The target is a bacterial DUF1456 family protein.

Target sequence: MTNNEALIGLRYLMNITDARLVEIAALGETVITLDEIRSFLMNDQEAGYTPLSHEVMAGFLNGLIVYKRGRDPASPLPPLDVPVTNNVVLKKMRVAFELKDVDIIEIIAKSGLRVSKSELSAFFRKRDHRNYRECGDQFLRNLFKGMSL

Starting binder sequence: MNIFARIIELLRSRLKNEKKRRDFRYYFELYFADEDGDFDEDDRENFIEFLEFIAEAFPELKEVIDELLEELRRQ

Modelled complex:
């Protein structure tokens, strides 16, 4: 999925305003104007569309964790995870929404897809781990779909 | 219980502040795929990176972590 598609999915499943997205980004020390957010939410065939960069998306995803789970002001934000892959998006969503493996398996099943516990663990491994596996677009789209039902 | 899991428990137990323990938990979740708590040698480098980050995030743990890092790097 593109970063724009993931942002659109998050806005939809959380049922929040564009202004709330600006606030979430700020929690990740990422300054985005309301006009910029709206340009990211456009279809890529529309004249006002702007591609969402990996650095801005990584900062937004850190902000999402703070928005959902809070943060001690003295505690640092995590490092930026760039480039933002489907695996990064999946990881940040797991952390932000406090999803256990059983929760993800159940959510994915609602959208008509199955995932084993070992396949899911492989998506969360660090990239240099021998059992690391790329998270495909279909899996991430089905996660967004299942979380919206 | 392996050495990595014992280190995690030790560090967490030294954080008295509830907000710091919450933040430690989600930092852990960001670094590890863990549902089983099983660490292997393929996790060593990631574990070192985690400890280095935790030492910066929680200065009260830095001295203990520096000692642990010396031990881990000797191997």
């Amino acid at each position: 999925m593109t970063n724009n598609e993931a942002l659109i999915g998050l806005r939809y499943l959380m049922n929040i305003t564009d202004a709330r997205l600006v606030e979430i980004a700020a929690l990740g020390e990422t300054v985005i104007t309301l006009d910029e957010i709206r340009s990211f939410l456009m279809n890529d065939q529309e004249a006002g569309y702007t591609p969402l960069s990996h650095e801005v998306m990584a900062g937004f995803l850190n902000g999402l964790i703070v928005y959902k789970r809070g943060r001690d002001p003295a505690s640092p934000l995590p490092p930026l995870d760039v480039p933002v892959t489907n695996n990064v998006v999946l990881k940040k969503m797991r952390v932000a929404f406090e999803l256990k493996d059983v929760d993800i398996i159940e959510i994915i099943a609602k959208s008509g897809l199955r995932v084993s516990k070992s396949e899911l663990s492989a998506f969360f491994r660090k990239r240099d781990h021998r059992n690391y596996r790329e998270c495909g677009d279909q899996f991430l789209r089905n996660l967004f779909k299942g979380m919206s039902l | 219980m392996n050495i990595f899991a014992r280190i995690i428990e030790l560090l967490r137990s030294r954080l008295k502040n509830e907000k710091k323990r919450r933040d430690f938990r989600y930092y852990f979740e960001l670094y590890f795929a863990d549902e089983d708590g099983d660490f292997d040698e393929d996790d060593r480098e990631n574990f070192i990176e985690f400890l280095e980050f935790i030492a910066e995030a929680f200065p009260e743990l830095k001295e203990v972590i520096d000692e642990l890092l010396e031990e881990l790097r000797r191997q």

All structures and binding effects here come from computation, and experiments might show something different.

The first variant combined Y31→L, in the binder's second helix, with E35→D, in the following loop, and was predicted to bind far more weakly than the starting design. Y31 had only grazed target P79, while L31 made a backbone hydrogen bond to target K126. D35 gained a salt bridge with target R94 but, like E35, sat near the target's negative D101. Binder D23 also lost its contacts with target D72 and S75. Neither edit could be blamed individually.

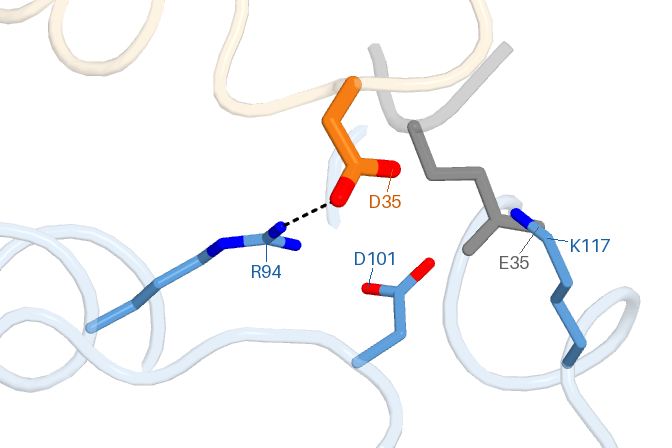
E35→D beside target R94, D101 and K117, with the old side chain in gray, the new one in orange and target residues in blue. Only one of the repeated predictions is pictured each time, with dashes for its possible hydrogen bonds; the text follows the consensus of the predictions, so the two can differ.

Pairing K19→E in the second helix with F53→W in the third was predicted to diminish binding sharply. K19 had rested against target D72, and F53 against target P76, P78 and P79. The variant could not be placed reliably on the target. A negative charge beside D72 or a larger ring against the prolines might have been responsible.

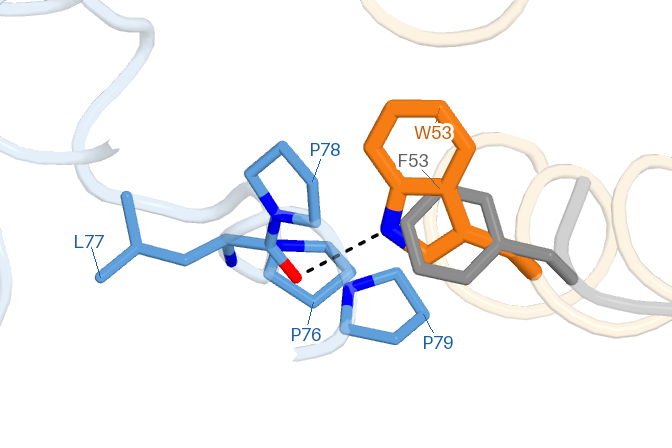
F53→W with target P76, L77, P78 and P79.

With F53→V alone, predicted affinity decreased steeply. Valine made no lasting contact with the target's proline-rich loop, and binder D23 again let go of target D72 and S75. Proline rings stack well against aromatic faces, and valine was probably too short to replace that contact.

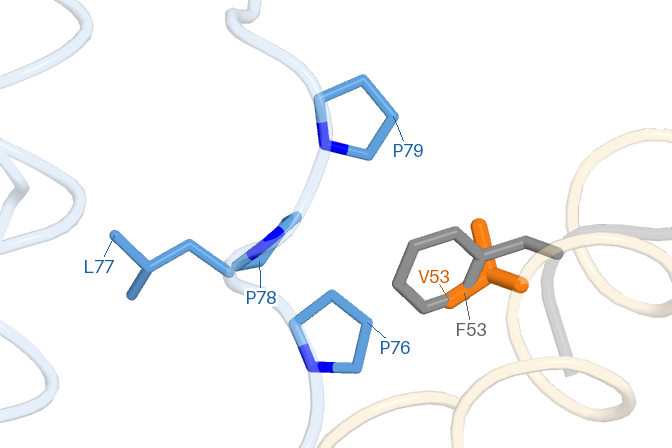
F53→V with the target loop from P76 to P79.

D23→F, in the second helix, was predicted to bind more tightly and became the current lead. Aspartate had hydrogen-bonded to target S75 and the backbone of target D72, whereas phenylalanine lay against target G70, R71 and D72. Binder Y26 also gained contact with target R69, and binder F53 with target L77. Covering this loop with a nonpolar ring, and removing a negative charge near D72, plausibly outweighed the lost hydrogen bonds.

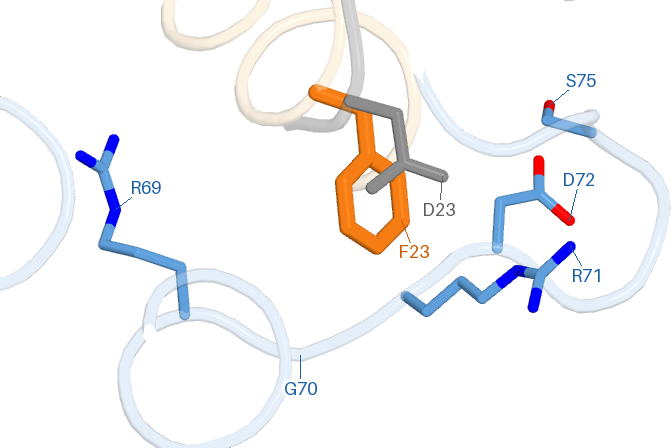
D23→F with target R69, G70, R71, D72 and S75.

The next variant, L30→I in the second helix with F53→W, was expected to be a much weaker binder than the current lead. L30 had touched target P78, K92 and V95 and made a backbone hydrogen bond to target K91. Isoleucine touched only I65 and P78 on the target. W53 kept the proline-loop contacts and added a hydrogen bond to the backbone of target L77. The contacts cast suspicion on position 30, but the edits were not tested separately.

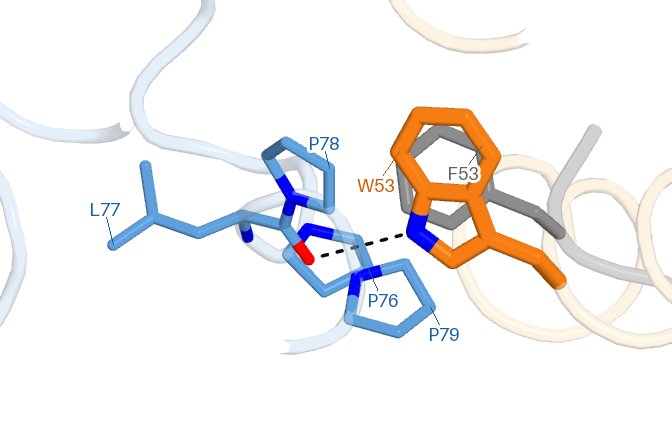
F53→W against target P76, L77, P78 and P79.

N46→Y, in the third helix, was computed to be strongly unfavorable. Both side chains lay against target K126, so the local contact did not explain the result. Farther away, the backbone hydrogen bonds from binder E29 to target R94 and from binder L30 to target K91 disappeared, suggesting that the second helix had shifted.

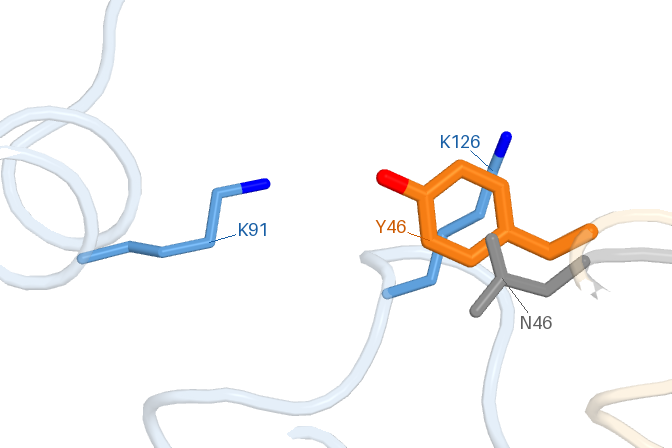
N46→Y with target K91 and K126.

Predicted affinity decreased greatly with L30→Y. Tyrosine kept the backbone bond to target K91, hydrogen-bonded to target N62, K92 and the P79 backbone, and touched target I65 and P78. However, it gave up leucine's contact with target V95, and binder E29 and F32 lost their backbone bonds to target R94. The ring may have fitted only by displacing its neighbors, a cost the added hydrogen bonds did not appear to repay.

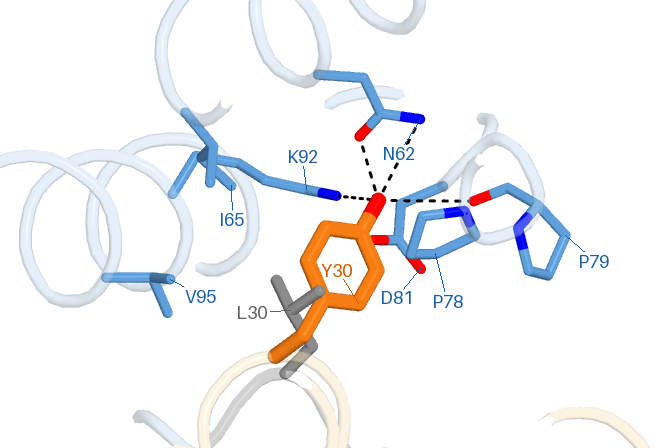
L30→Y among target N62, I65, P78, P79, K92 and V95.

Y26→L, a turn earlier in the same helix, was predicted to boost binding and joined F23 in the current lead. Leucine kept tyrosine's contacts with target I65, R69 and V95 while giving up a hydrogen bond to the backbone of target G70. Binder D40 also gained a hydrogen bond to target H129. A compact aliphatic side chain may have settled more easily into this largely nonpolar patch.

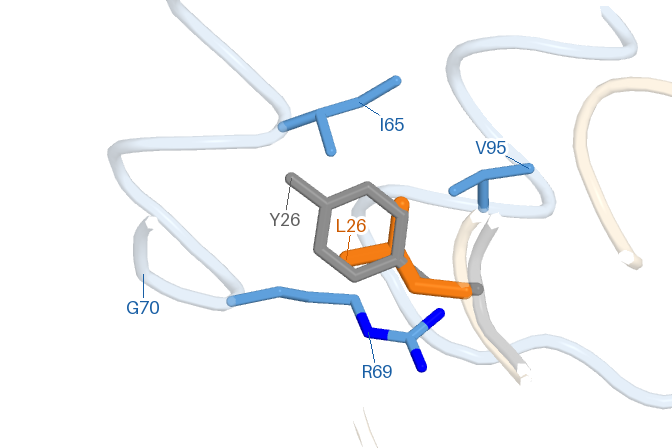
Y26→L with target I65, R69, G70 and V95.

R22→K, also in the second helix, left predicted affinity essentially unchanged, and the current lead kept arginine. Either residue only brushed target R69, consistent with a peripheral position where one long, positive side chain could stand in for another.

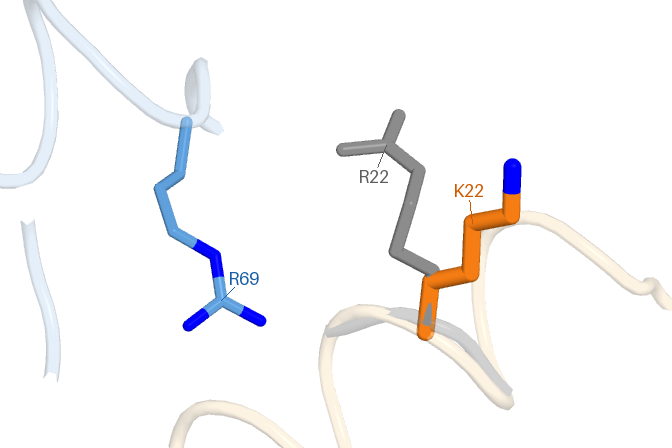
R22→K beside target R69.

The binder loop edit D34→S was predicted to diminish binding severely. Aspartate had made only glancing contact with target R94, D101 and S121, yet the serine variant yielded no trustworthy binding arrangement. Such light contacts did not account for the loss, though the carboxylate may have helped shape the loop or attract R94.

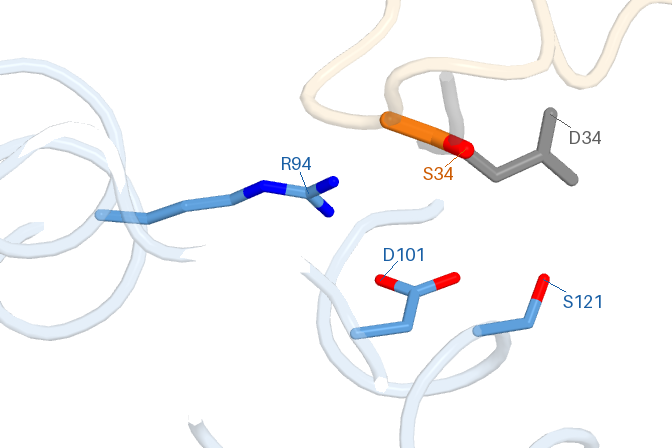
D34→S with target R94, D101 and S121.

Y31→R was expected to make a far weaker binder. In place of tyrosine's faint contact with target P79, arginine brought a positive charge near target K126. Binder L26 lost target V95, and binder E29 and F32 lost their backbone bonds to target R94. Repulsion may have contributed, but since the earlier variant carrying L31 also fared badly, the tyrosine itself may have supported the binder's shape.

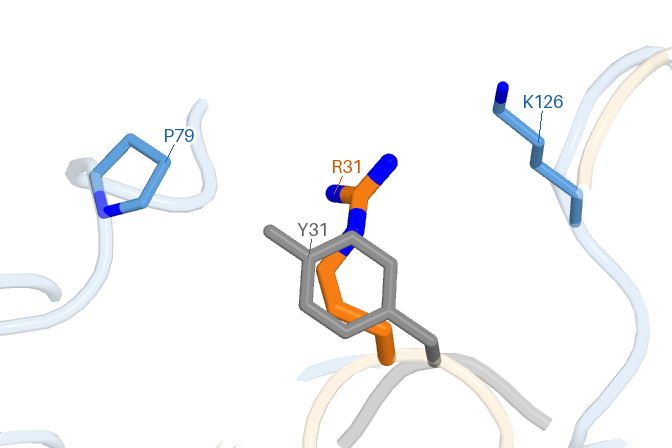
Y31→R with target P79 and K126.

Reversing a charge in the binder loop with D40→R was computed to be unfavorable. Aspartate had hydrogen-bonded to target H129, whereas arginine sat close to the target's positive R125. Binder E29 and L30 also lost their backbone bonds to the target. This basic stretch of the target probably suited an acidic partner better.

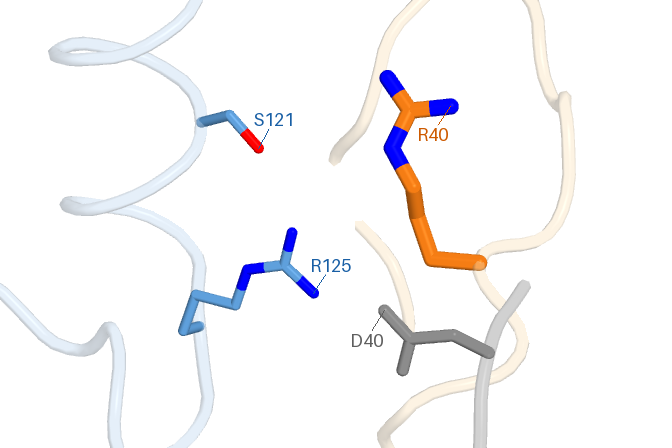
D40→R with target S121 and R125, the old binder superimposed on the new pose.

The F23→H variant was predicted to bind more weakly. Histidine stayed against target R71 and D72 and hydrogen-bonded to the D72 backbone, but no longer covered target G70. Binder F53 also lost target L77 and P78. As with the original aspartate, a polar group that bonded to this loop seemed less useful than a nonpolar ring lying across it.

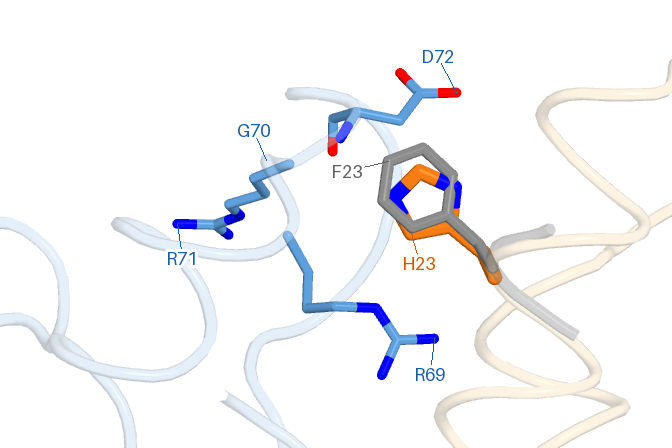
F23→H with target R69, G70, R71 and D72.

Predicted affinity increased when G37→Y, in the binder loop, was combined with N46→Y, and both were carried into the current lead. Glycine had made no persistent target contact, but Y37 lay against target R125 and hydrogen-bonded to it, a pairing well suited to tyrosine and arginine. Y46 touched target K126, as asparagine had. Binder D34 gained a salt bridge with target R94, and binder L30 gained target I65 while losing target K92. Because N46→Y alone had been strongly unfavorable in an earlier background, Y37 was the likelier source of the gain, but it was never tested alone.

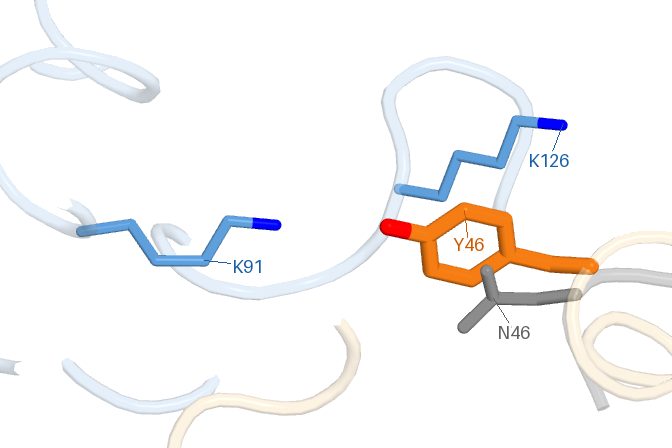
N46→Y beside target K91 and K126.

E49→G, in the third helix, was computed to be roughly neutral and was not retained. It removed a salt bridge with target K126 and put no stable contact in its place. That ion pair apparently contributed little, as is common for salt bridges exposed to water.

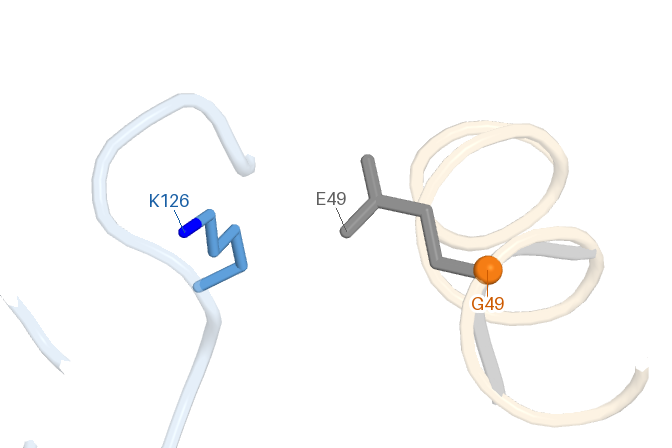
E49→G beside target K126.

L30→Q was predicted to bind far more weakly. Leucine had nestled among target I65, P78 and V95, with its backbone bonded to target K91, and the glutamine variant had no dependable placement. A polar amide was probably a poor match for this hydrophobic site. Together with the isoleucine and tyrosine variants, this suggested that both leucine's shape and its nonpolar character mattered.

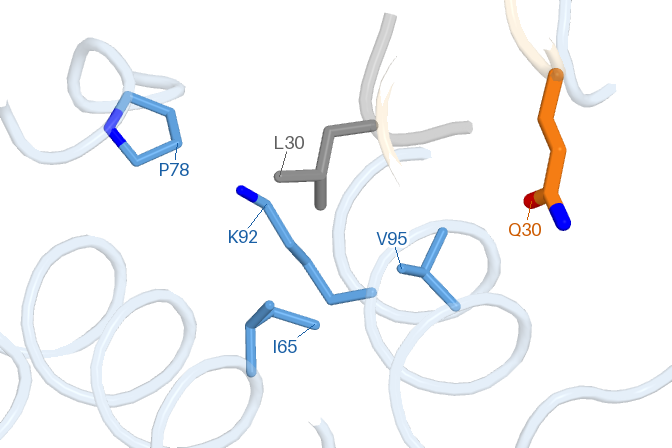
L30→Q with target I65, P78, K92 and V95, the variant superimposed on the earlier design's pose.

The best design overall carried D23→F, Y26→L, G37→Y and N46→Y. It was predicted to bind far more tightly than the starting design, with a confidently modelled interface.

Final binder sequence: MNIFARIIELLRSRLKNEKKRRFFRLYFELYFADEDYDFDEDDREYFIEFLEFIAEAFPELKEVIDELLEELRRQ

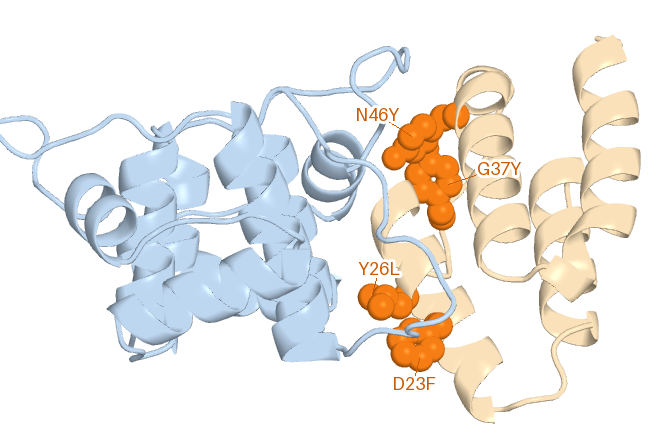
The whole final complex, with the target in pale blue, the binder in pale orange and the side chains that differ from the start as orange spheres.

For this target, the predictions favored a set of well-fitted nonpolar side chains: phenylalanine at binder position 23 across target G70 to D72, leucine at 26 against target I65 and R69, leucine at 30 among target I65, P78 and V95, and phenylalanine at 53 on the target's P76 to P79 loop. Beside these, they favored acidic partners for the target's basic residues, notably binder D34 near target R94 and binder D40 near target H129 and R130. The salt bridges from binder E29, D42 and D43 to target R69, R130 and R125, respectively, fitted that pattern but were not tested. Tyrosines at binder positions 37 and 46, against target R125 and K126, were supported only as a pair, while positions 22 and 49 tolerated the substitutions tried.

The predictions argued against placing positive charge near target R125 or K126, shrinking binder F53, or making binder positions 23 and 30 more polar, even where that added hydrogen bonds. They also favored keeping binder Y31 and D34, which mattered more than their light initial contacts suggested.